User: How can a nanobody grip a site that mixes greasy side chains with charged ones and exposed loop backbone? The target is a DinB-like domain-containing protein from Bacteroidota.

Target: MDSKQGTRDILNQILGLLEQIRDEDYQRPLELFNGSTVGQHIRHIFDFYHCLLQGHSRGTVDYARRHRDPAIETQTAAARQAFHTILNDLESLSESSTLSVVADYSPEDWDERPVVQSSVGRELMYAYDHAVHHLAMVKMGLKQAFPYVRIPETVGVAPSTLKYWKERR

Starting nanobody: QLQLVESGGGLVQAGGSMRLSCAASGSLEGYIAGWHRQAPGKQRELVAAILGDRIGYDDSVKGRFTISRDNTKNTVYLQMNSLKVEDTAVYYCARADPLDLDKEYWGQGTQVTVSS

The two are predicted to dock like this:
């Protein structure tokens, strides 16, 4: 499975959740999240993919320069449209294309930030792992607070998990 | 706590078929369920595993064995076709937490004997 197919799969999982959750619950602060919302976790996933797609066209990706569109974290329709845009733009990416990534070791220093070399495929893997982590949190929040949402069993689970179970014997 | 009870084992001729069942006392939904086997003098090996729509098989059984699950009955199945003498083993049902693979539960096992 290439990283573009992994991206399609996880974005379709997200879209399936967004079709079910009500806007008021999407933006509801949860105690489990220390006051953050399902919507904020979903927007964070979007922002990483958006940064990658925007930065790819310029040859440089900076995940600290996130758009943080409040509509994406408060309106499920806006979030669905945003992820559909990511899916459409994904079609034109070449995984082997090279790009530079701005490493963000300090939140206060805009001037001297290290740059590492990477590829679209490697960054798609990074964004995918980031999304899996957020979806594991979202899954726990939905199960506790909004049980009317049906959650596929593989949401928040790395695709290699069965292989690792085999290797543990 | 969670209990897993295997059934369906026994004696079968080579080329035959057999279906194993594993009934869980609690939910299998959201967990890995699988079948391991241990032949005499050999290490225990994973035969098949299932988590939602993700399924994996050991190469030695691929195409002959089919794992499936019924979440409404909390039961996992192993359909074994085209059985060979080398499939003779104790078959164990297991459930693991996909987020912490050290958290697993095991059945007591059921003997499958394939005669030539």
């Amino acid at each position: 499975m290439d990283s573009k197919q992994g991206t399609r799969d996880i974005l379709n999982q997200i879209l399936g959740l967004l079709e079910q959750i009500r806007d008021e619950d999407y933006q509801r602060p949860l105690e489990l999240f220390n006051g953050s919302t399902v919507g904020q976790h979903i927007r964070h996933i979007f922002d990483f993919y958006h940064c990658l797609l925007q930065g790819h066209s310029r040859g440089t990706v900076d995940y600290a320069r996130r758009h943080r569109d409040p509509a994406i974290e408060t309106q499920t329709a806006a979030a669905r449209q945003a992820f559909h845009t990511i899916l459409n733009d994904l079609e034109s990416l070449s995984e082997s294309s090279t790009l530079s990534v701005v490493a963000d070791y300090s939140p206060e220093d805009w001037d001297e930030r290290p740059v590492v070399q990477s590829s679209v495929g490697r960054e798609l893997m990074y964004a995918y792992d980031h999304a899996v982590h957020h979806l594991a949190m979202v899954k726990m929040g939905l199960k506790q607070a909004f049980p009317y949402v049906r959650i596929p069993e593989t949401v928040g689970v790395a695709p290699s998990t069965l292989k690792y179970w085999k290797e543990r014997r | 706590q969670l209990q897993l009870v295997e059934s369906g084992g026994g004696l079968v001729q080579a080329g035959g078929s057999m279906r194993l069942s594993c009934a869980a006392s609690g939910s299998l939904e959201g967990y890995i369920a699988g079948w391991h086997r241990q032949a005499p003098g050999k290490q225990r090996e994973l035969v098949a595993a299932i988590l939602g729509d993700r399924i994996g098989y050991d190469d030695s059984v691929k195409g002959r064995f089919t794992i499936s699950r019924d979440n409404t009955k909390n039961t996992v199945y192993l359909q074994m076709n085209s059985l060979k003498v080398e499939d003779t083993a104790v078959y164990y049902c297991a459930r693991a937490d996909p987020l912490d693979l050290d958290k697993e539960y095991w059945g007591q096992g059921t003997q499958v004997t394939v005669s030539s």

Advisor: It has to cover the target's helical Leu162 and Trp165 while accommodating Lys166, Arg168 and a loop bearing Glu153. Every structure and outcome here comes from computation, not from measurement. Changes always refer to the binder, and numbering runs sequentially along each chain rather than following an antibody scheme.

User: Ala49 in CDR2 rests against target Trp165. Does binding survive p.Ala49Ile intact?

Advisor: No, it is predicted to weaken, so the start remains the running best. No reliable pose emerges; a branched side chain may crowd the tryptophan.

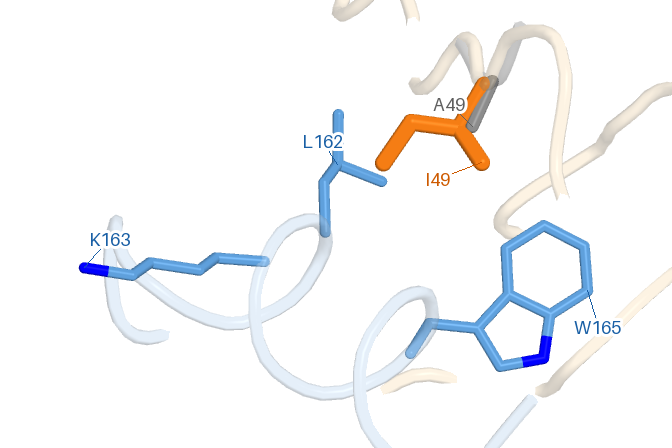
The change p.Ala49Ile is overlaid on the earlier pose, with the old side chain gray, the new one orange, and target Leu162, Lys163 and Trp165 blue. In every panel, a dashed line is a polar contact in that particular model; the description keeps to bonds found in a majority of the models.

User: Ala33 in CDR1 grazes target Trp165. Characterise the binding outcome of p.Ala33Ser.

Advisor: Improved predicted binding, making this the running best. Serine also only grazes that tryptophan, so the contacts do not explain the gain.

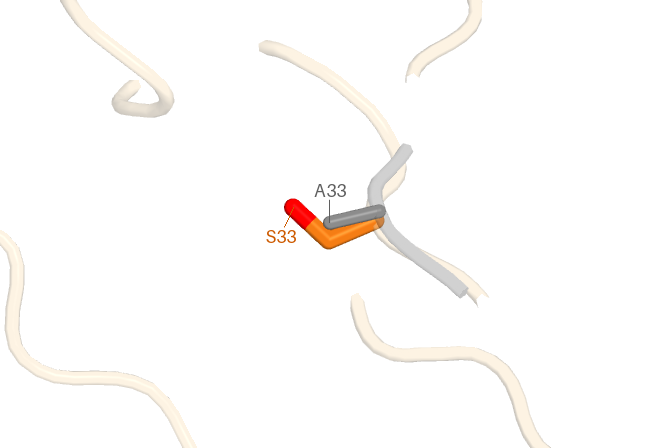
The change p.Ala33Ser, with no target residue close enough to draw.

User: Ser33 has that light contact, and Asp58 in CDR2 forms a salt bridge with target Lys166. Do p.Ser33Met and p.Asp58Tyr leave binding intact?

Advisor: No, they severely impair predicted binding and are dropped. The pose is uncertain. Crowding by methionine or loss of the charge pair could be responsible.

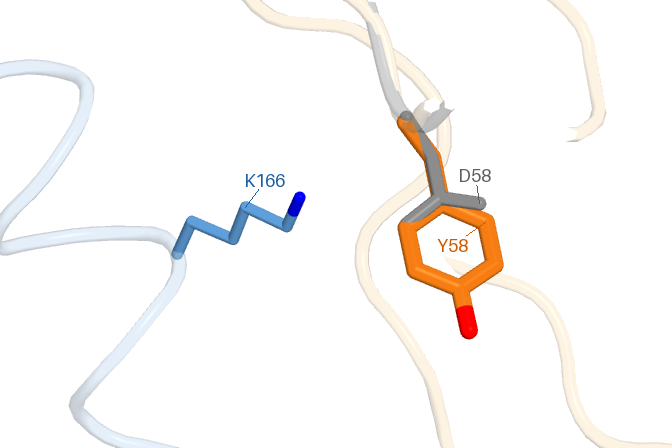
The change p.Asp58Tyr, overlaid on the earlier pose beside target Lys166.

User: Leu99 in CDR3 brushes target Gly156 and Val157. Is p.Leu99Tyr harmful or helpful?

Advisor: Very harmful in this prediction, so leucine stays. There is no dependable pose to show why.

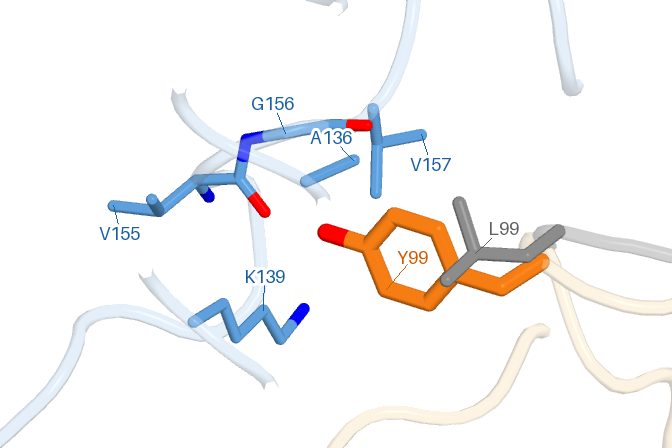
The change p.Leu99Tyr, overlaid on the earlier pose near target Ala136, Lys139, Gly156 and Val157.

User: Glu29 in CDR1 lies against the like-charged target Glu153, and Ala94 in CDR3 meets target Trp165. Does binding survive p.Glu29Asn with p.Ala94Met?

Advisor: It is predicted to weaken sharply, and neither is kept. The binder has no convincing placement. Asparagine should relieve repulsion while methionine may crowd the tryptophan, but this round cannot separate their effects.

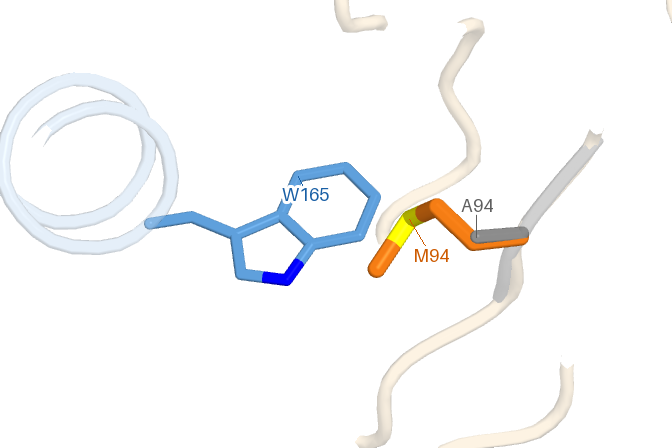
The change p.Ala94Met, overlaid on the earlier pose beside target Trp165.

User: Arg54 in CDR2 touches target Thr154 and hydrogen-bonds to the backbone of target Val157 and Ala158. Characterise the outcome of p.Arg54Tyr.

Advisor: Essentially unchanged predicted binding, so arginine stays. Tyrosine contacts target Thr154, Val157, Pro159 and Leu162 and keeps the Val157 backbone bond. The other backbone bond disappears, as does binder Leu51's packing against target Thr154, so gains and losses plausibly cancel.

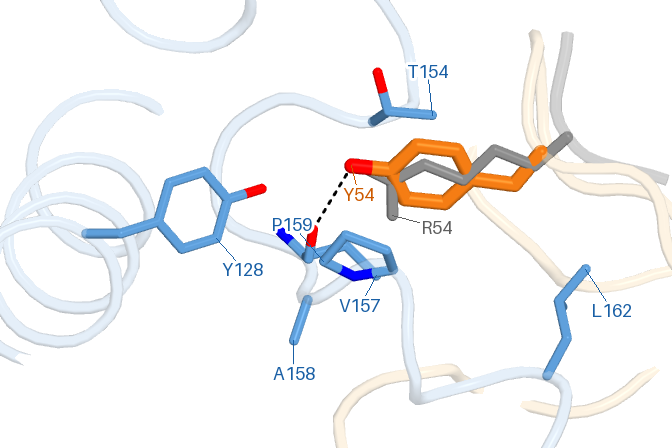
The change p.Arg54Tyr among target Thr154, Val157, Ala158, Pro159 and Leu162.

User: In CDR3, Ala96 touches target Trp165, while Leu101 nestles against target Tyr164, Trp165 and Arg168. Do p.Ala96Met and p.Leu101Phe leave binding intact?

Advisor: No, modelled binding is far worse, and both are discarded. No trustworthy pose results. Either larger side chain might overfill the space around the tryptophan.

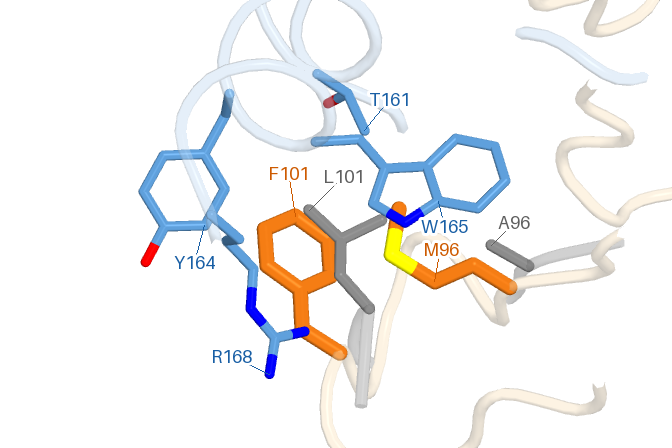
The changes p.Leu101Phe and p.Ala96Met near target Thr161, Tyr164, Trp165 and Arg168.

User: Binder Glu29 still faces target Glu153, and binder Leu99 still brushes target Gly156 and Val157. Is p.Glu29Tyr with p.Leu99Tyr harmful or helpful?

Advisor: Helpful, by prediction, and both join the running best. Tyr29 lies against target Glu153 and hydrogen-bonds to target Ile151's backbone. Tyr99 contacts target Ala136, Gly156 and Val157, bonding to the Gly156 backbone, and binder Arg54 gains contact with target Pro159.

Since p.Leu99Tyr alone fares badly, its effect depends on context. Perhaps Tyr29, by removing repulsion and adding a hydrogen bond, steadies a pose in which Tyr99 fits. No variant tests Tyr29 alone.

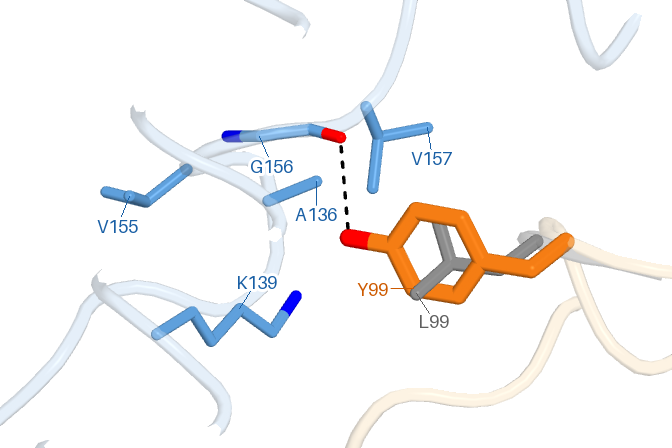
The change p.Leu99Tyr near target Ala136, Lys139, Gly156 and Val157.

User: In CDR2, Leu51 leans on target Val157 and Gly52 skims target Glu153. Does binding survive p.Leu51His with p.Gly52Tyr intact?

Advisor: No, it is expected to weaken greatly, so the running best stands. The pose is unresolved. Polar histidine may suit valine poorly, or tyrosine may not fit where glycine does.

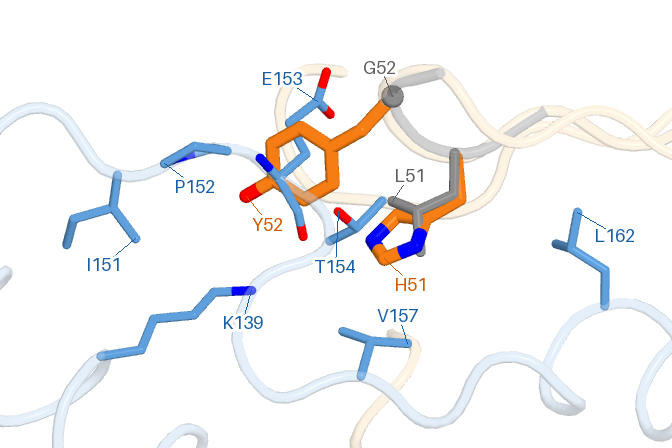
The changes p.Leu51His and p.Gly52Tyr, overlaid on the earlier pose near target Glu153, Thr154 and Val157.

User: Gly56 in CDR2 hardly reaches target Leu162, and Asp102 in CDR3 forms a salt bridge with target Arg168. Characterise the outcome of p.Gly56Leu with p.Asp102Gly.

Advisor: Greatly improved predicted binding, and both are carried forward. Leu56 settles against target Leu162, Lys163 and Lys166, while Gly102 retains only a glancing contact with target Arg168. Leucine suits both another leucine and the hydrocarbon stems of lysines, so the new packing may outweigh the lost bridge. Glycine could also relax CDR3; neither change is tested alone.

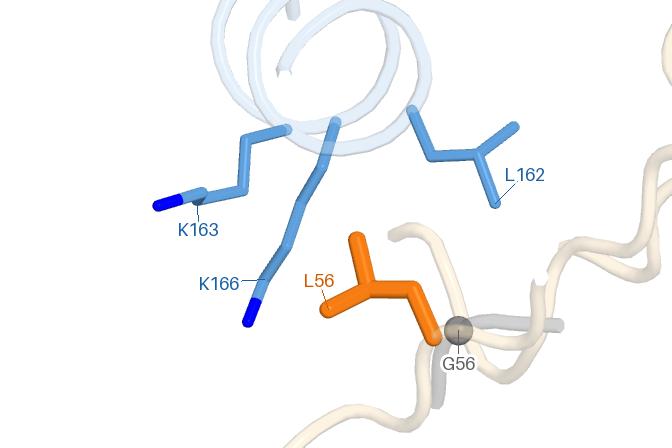
The change p.Gly56Leu beside target Leu162, Lys163 and Lys166.

User: Binder Ser33 grazes target Trp165, and binder Gly52 skims target Glu153 and Thr154. Do p.Ser33Asp and p.Gly52Lys leave binding intact?

Advisor: No, computed binding deteriorates badly, and neither stays. Without a credible pose the cause is uncertain: burying aspartate could be costly, or lysine could lack room.

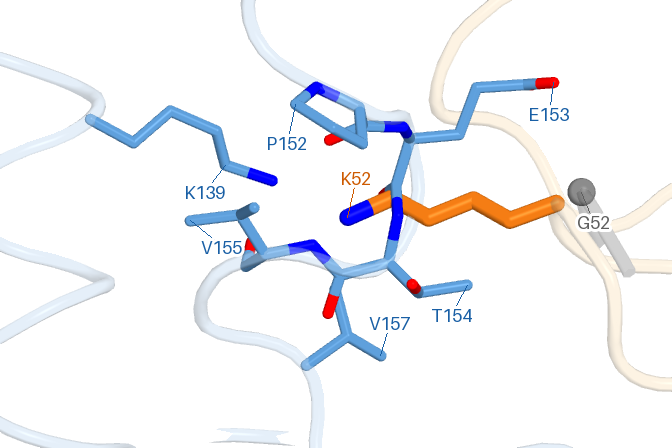
The change p.Gly52Lys, overlaid on the earlier pose near target Glu153, Thr154 and Val157.

User: Ile32 in CDR1 sits against target Leu162 and Trp165. Is p.Ile32Phe harmful or helpful?

Advisor: Very harmful, the prediction suggests, so isoleucine stays. The binder adopts a different pose, with Phe32 against target His133, Ala136, Met137 and Met140. The ring probably fits the original space poorly, and new hydrophobic contacts need not mean a better interface.

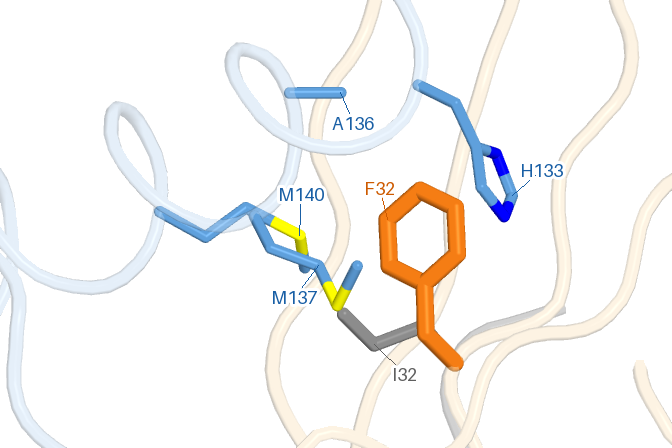
The change p.Ile32Phe near target His133, Ala136, Met137 and Met140, with the old binder overlaid on the new pose.

User: Tyr57 in CDR2 just reaches target Lys166. Does binding survive p.Tyr57Glu intact?

Advisor: Yes, about intact in the prediction, though the running best keeps tyrosine. Glutamate makes no lasting target contact, and binder Arg54 loses its contact with target Pro159. The position seems peripheral, and a nearby lysine does not guarantee a salt bridge.

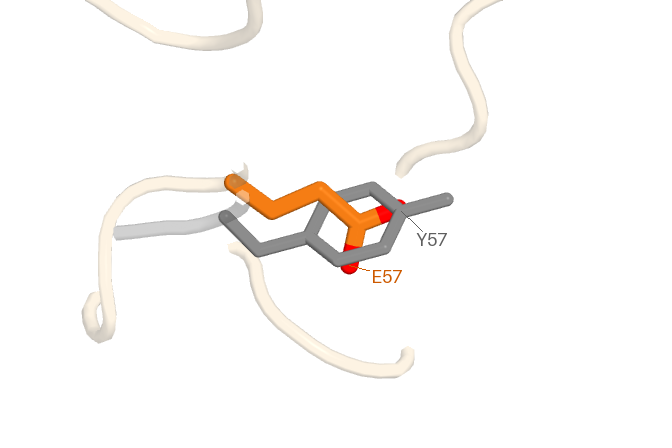
The change p.Tyr57Glu, with no target residue close enough to draw.

User: Binder Ser33 still only brushes target Trp165. Characterise the outcome of p.Ser33Gly.

Advisor: Severely impaired predicted binding, so serine stays. No reliable pose emerges, and so faint a contact hardly explains the loss. Glycine may loosen the backbone that positions binder Ile32.

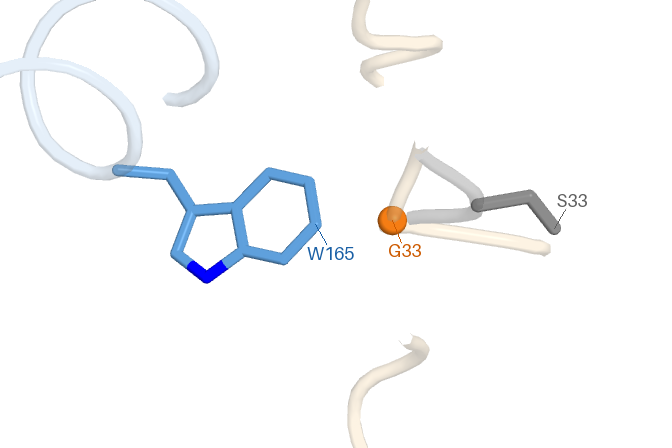
The change p.Ser33Gly, overlaid on the earlier pose beside target Trp165.

User: With that serine grazing target Trp165 and binder Leu51 against target Val157, do p.Ser33Glu and p.Leu51Met leave binding intact?

Advisor: No, predicted binding falls steeply, and both are dropped. The placement is again uncertain. Glutamate may bring too much bulk and charge, although methionine could share the blame.

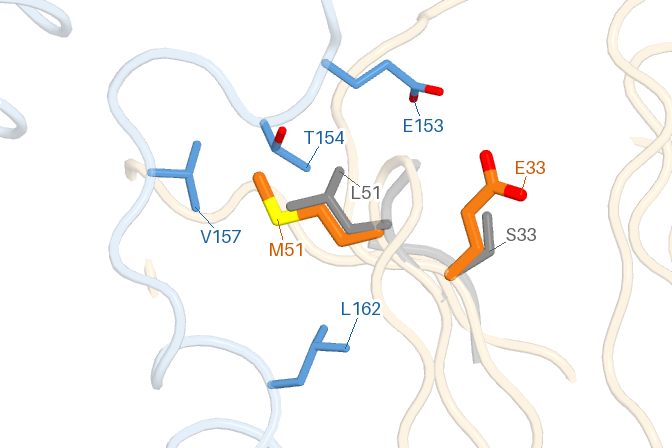
The changes p.Leu51Met and p.Ser33Glu, overlaid on the earlier pose near target Glu153, Thr154, Val157 and Leu162.

User: Which design ranks best overall?

Advisor: The one carrying p.Glu29Tyr, p.Ala33Ser, p.Gly56Leu, p.Leu99Tyr and p.Asp102Gly. Its predicted binding is far better than the start's, with moderate confidence in the modelled interface.

Final nanobody: QLQLVESGGGLVQAGGSMRLSCAASGSLYGYISGWHRQAPGKQRELVAAILGDRILYDDSVKGRFTISRDNTKNTVYLQMNSLKVEDTAVYYCARADPYDLGKEYWGQGTQVTVSS

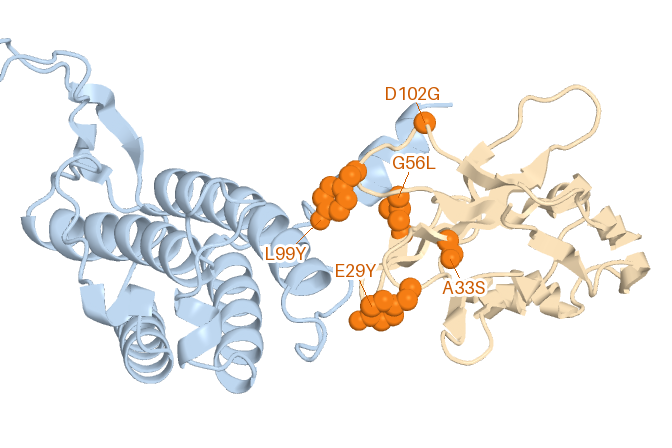
The whole final complex, with the target pale blue, the binder pale orange, and side chains that differ from the start as orange spheres.

User: What does this target want from a binder?

Advisor: The predictions favor a snug enclosure for target Trp165: small alanines at binder positions 49, 94 and 96, aliphatic Ile32, Leu46 and Leu101, packing from His36, and a hydrogen bond from Glu104. Along the same helix, they favor binder Leu56 against target Leu162 and the neighboring lysines, in company with binder Gly102. The binder's acidic Asp58 and Glu104 pair with target Lys166 and Arg168 respectively.

On the target's loop, they favor backbone hydrogen bonds from binder Tyr29 and Tyr99 together, and from arginine or tyrosine at position 54. Binder Leu51 and Pro98 cover target Val157, while binder Arg69 and Asn71 give target Glu153 polar partners.

They disfavor extra bulk around the tryptophan, and Tyr99 while the binder retains Glu29. Serine fares best of the residues tried at binder position 33, where glycine does badly. Variants with larger residues there, or with replacements for binder Leu51 or Gly52, also rank poorly, though those warnings rest on paired changes.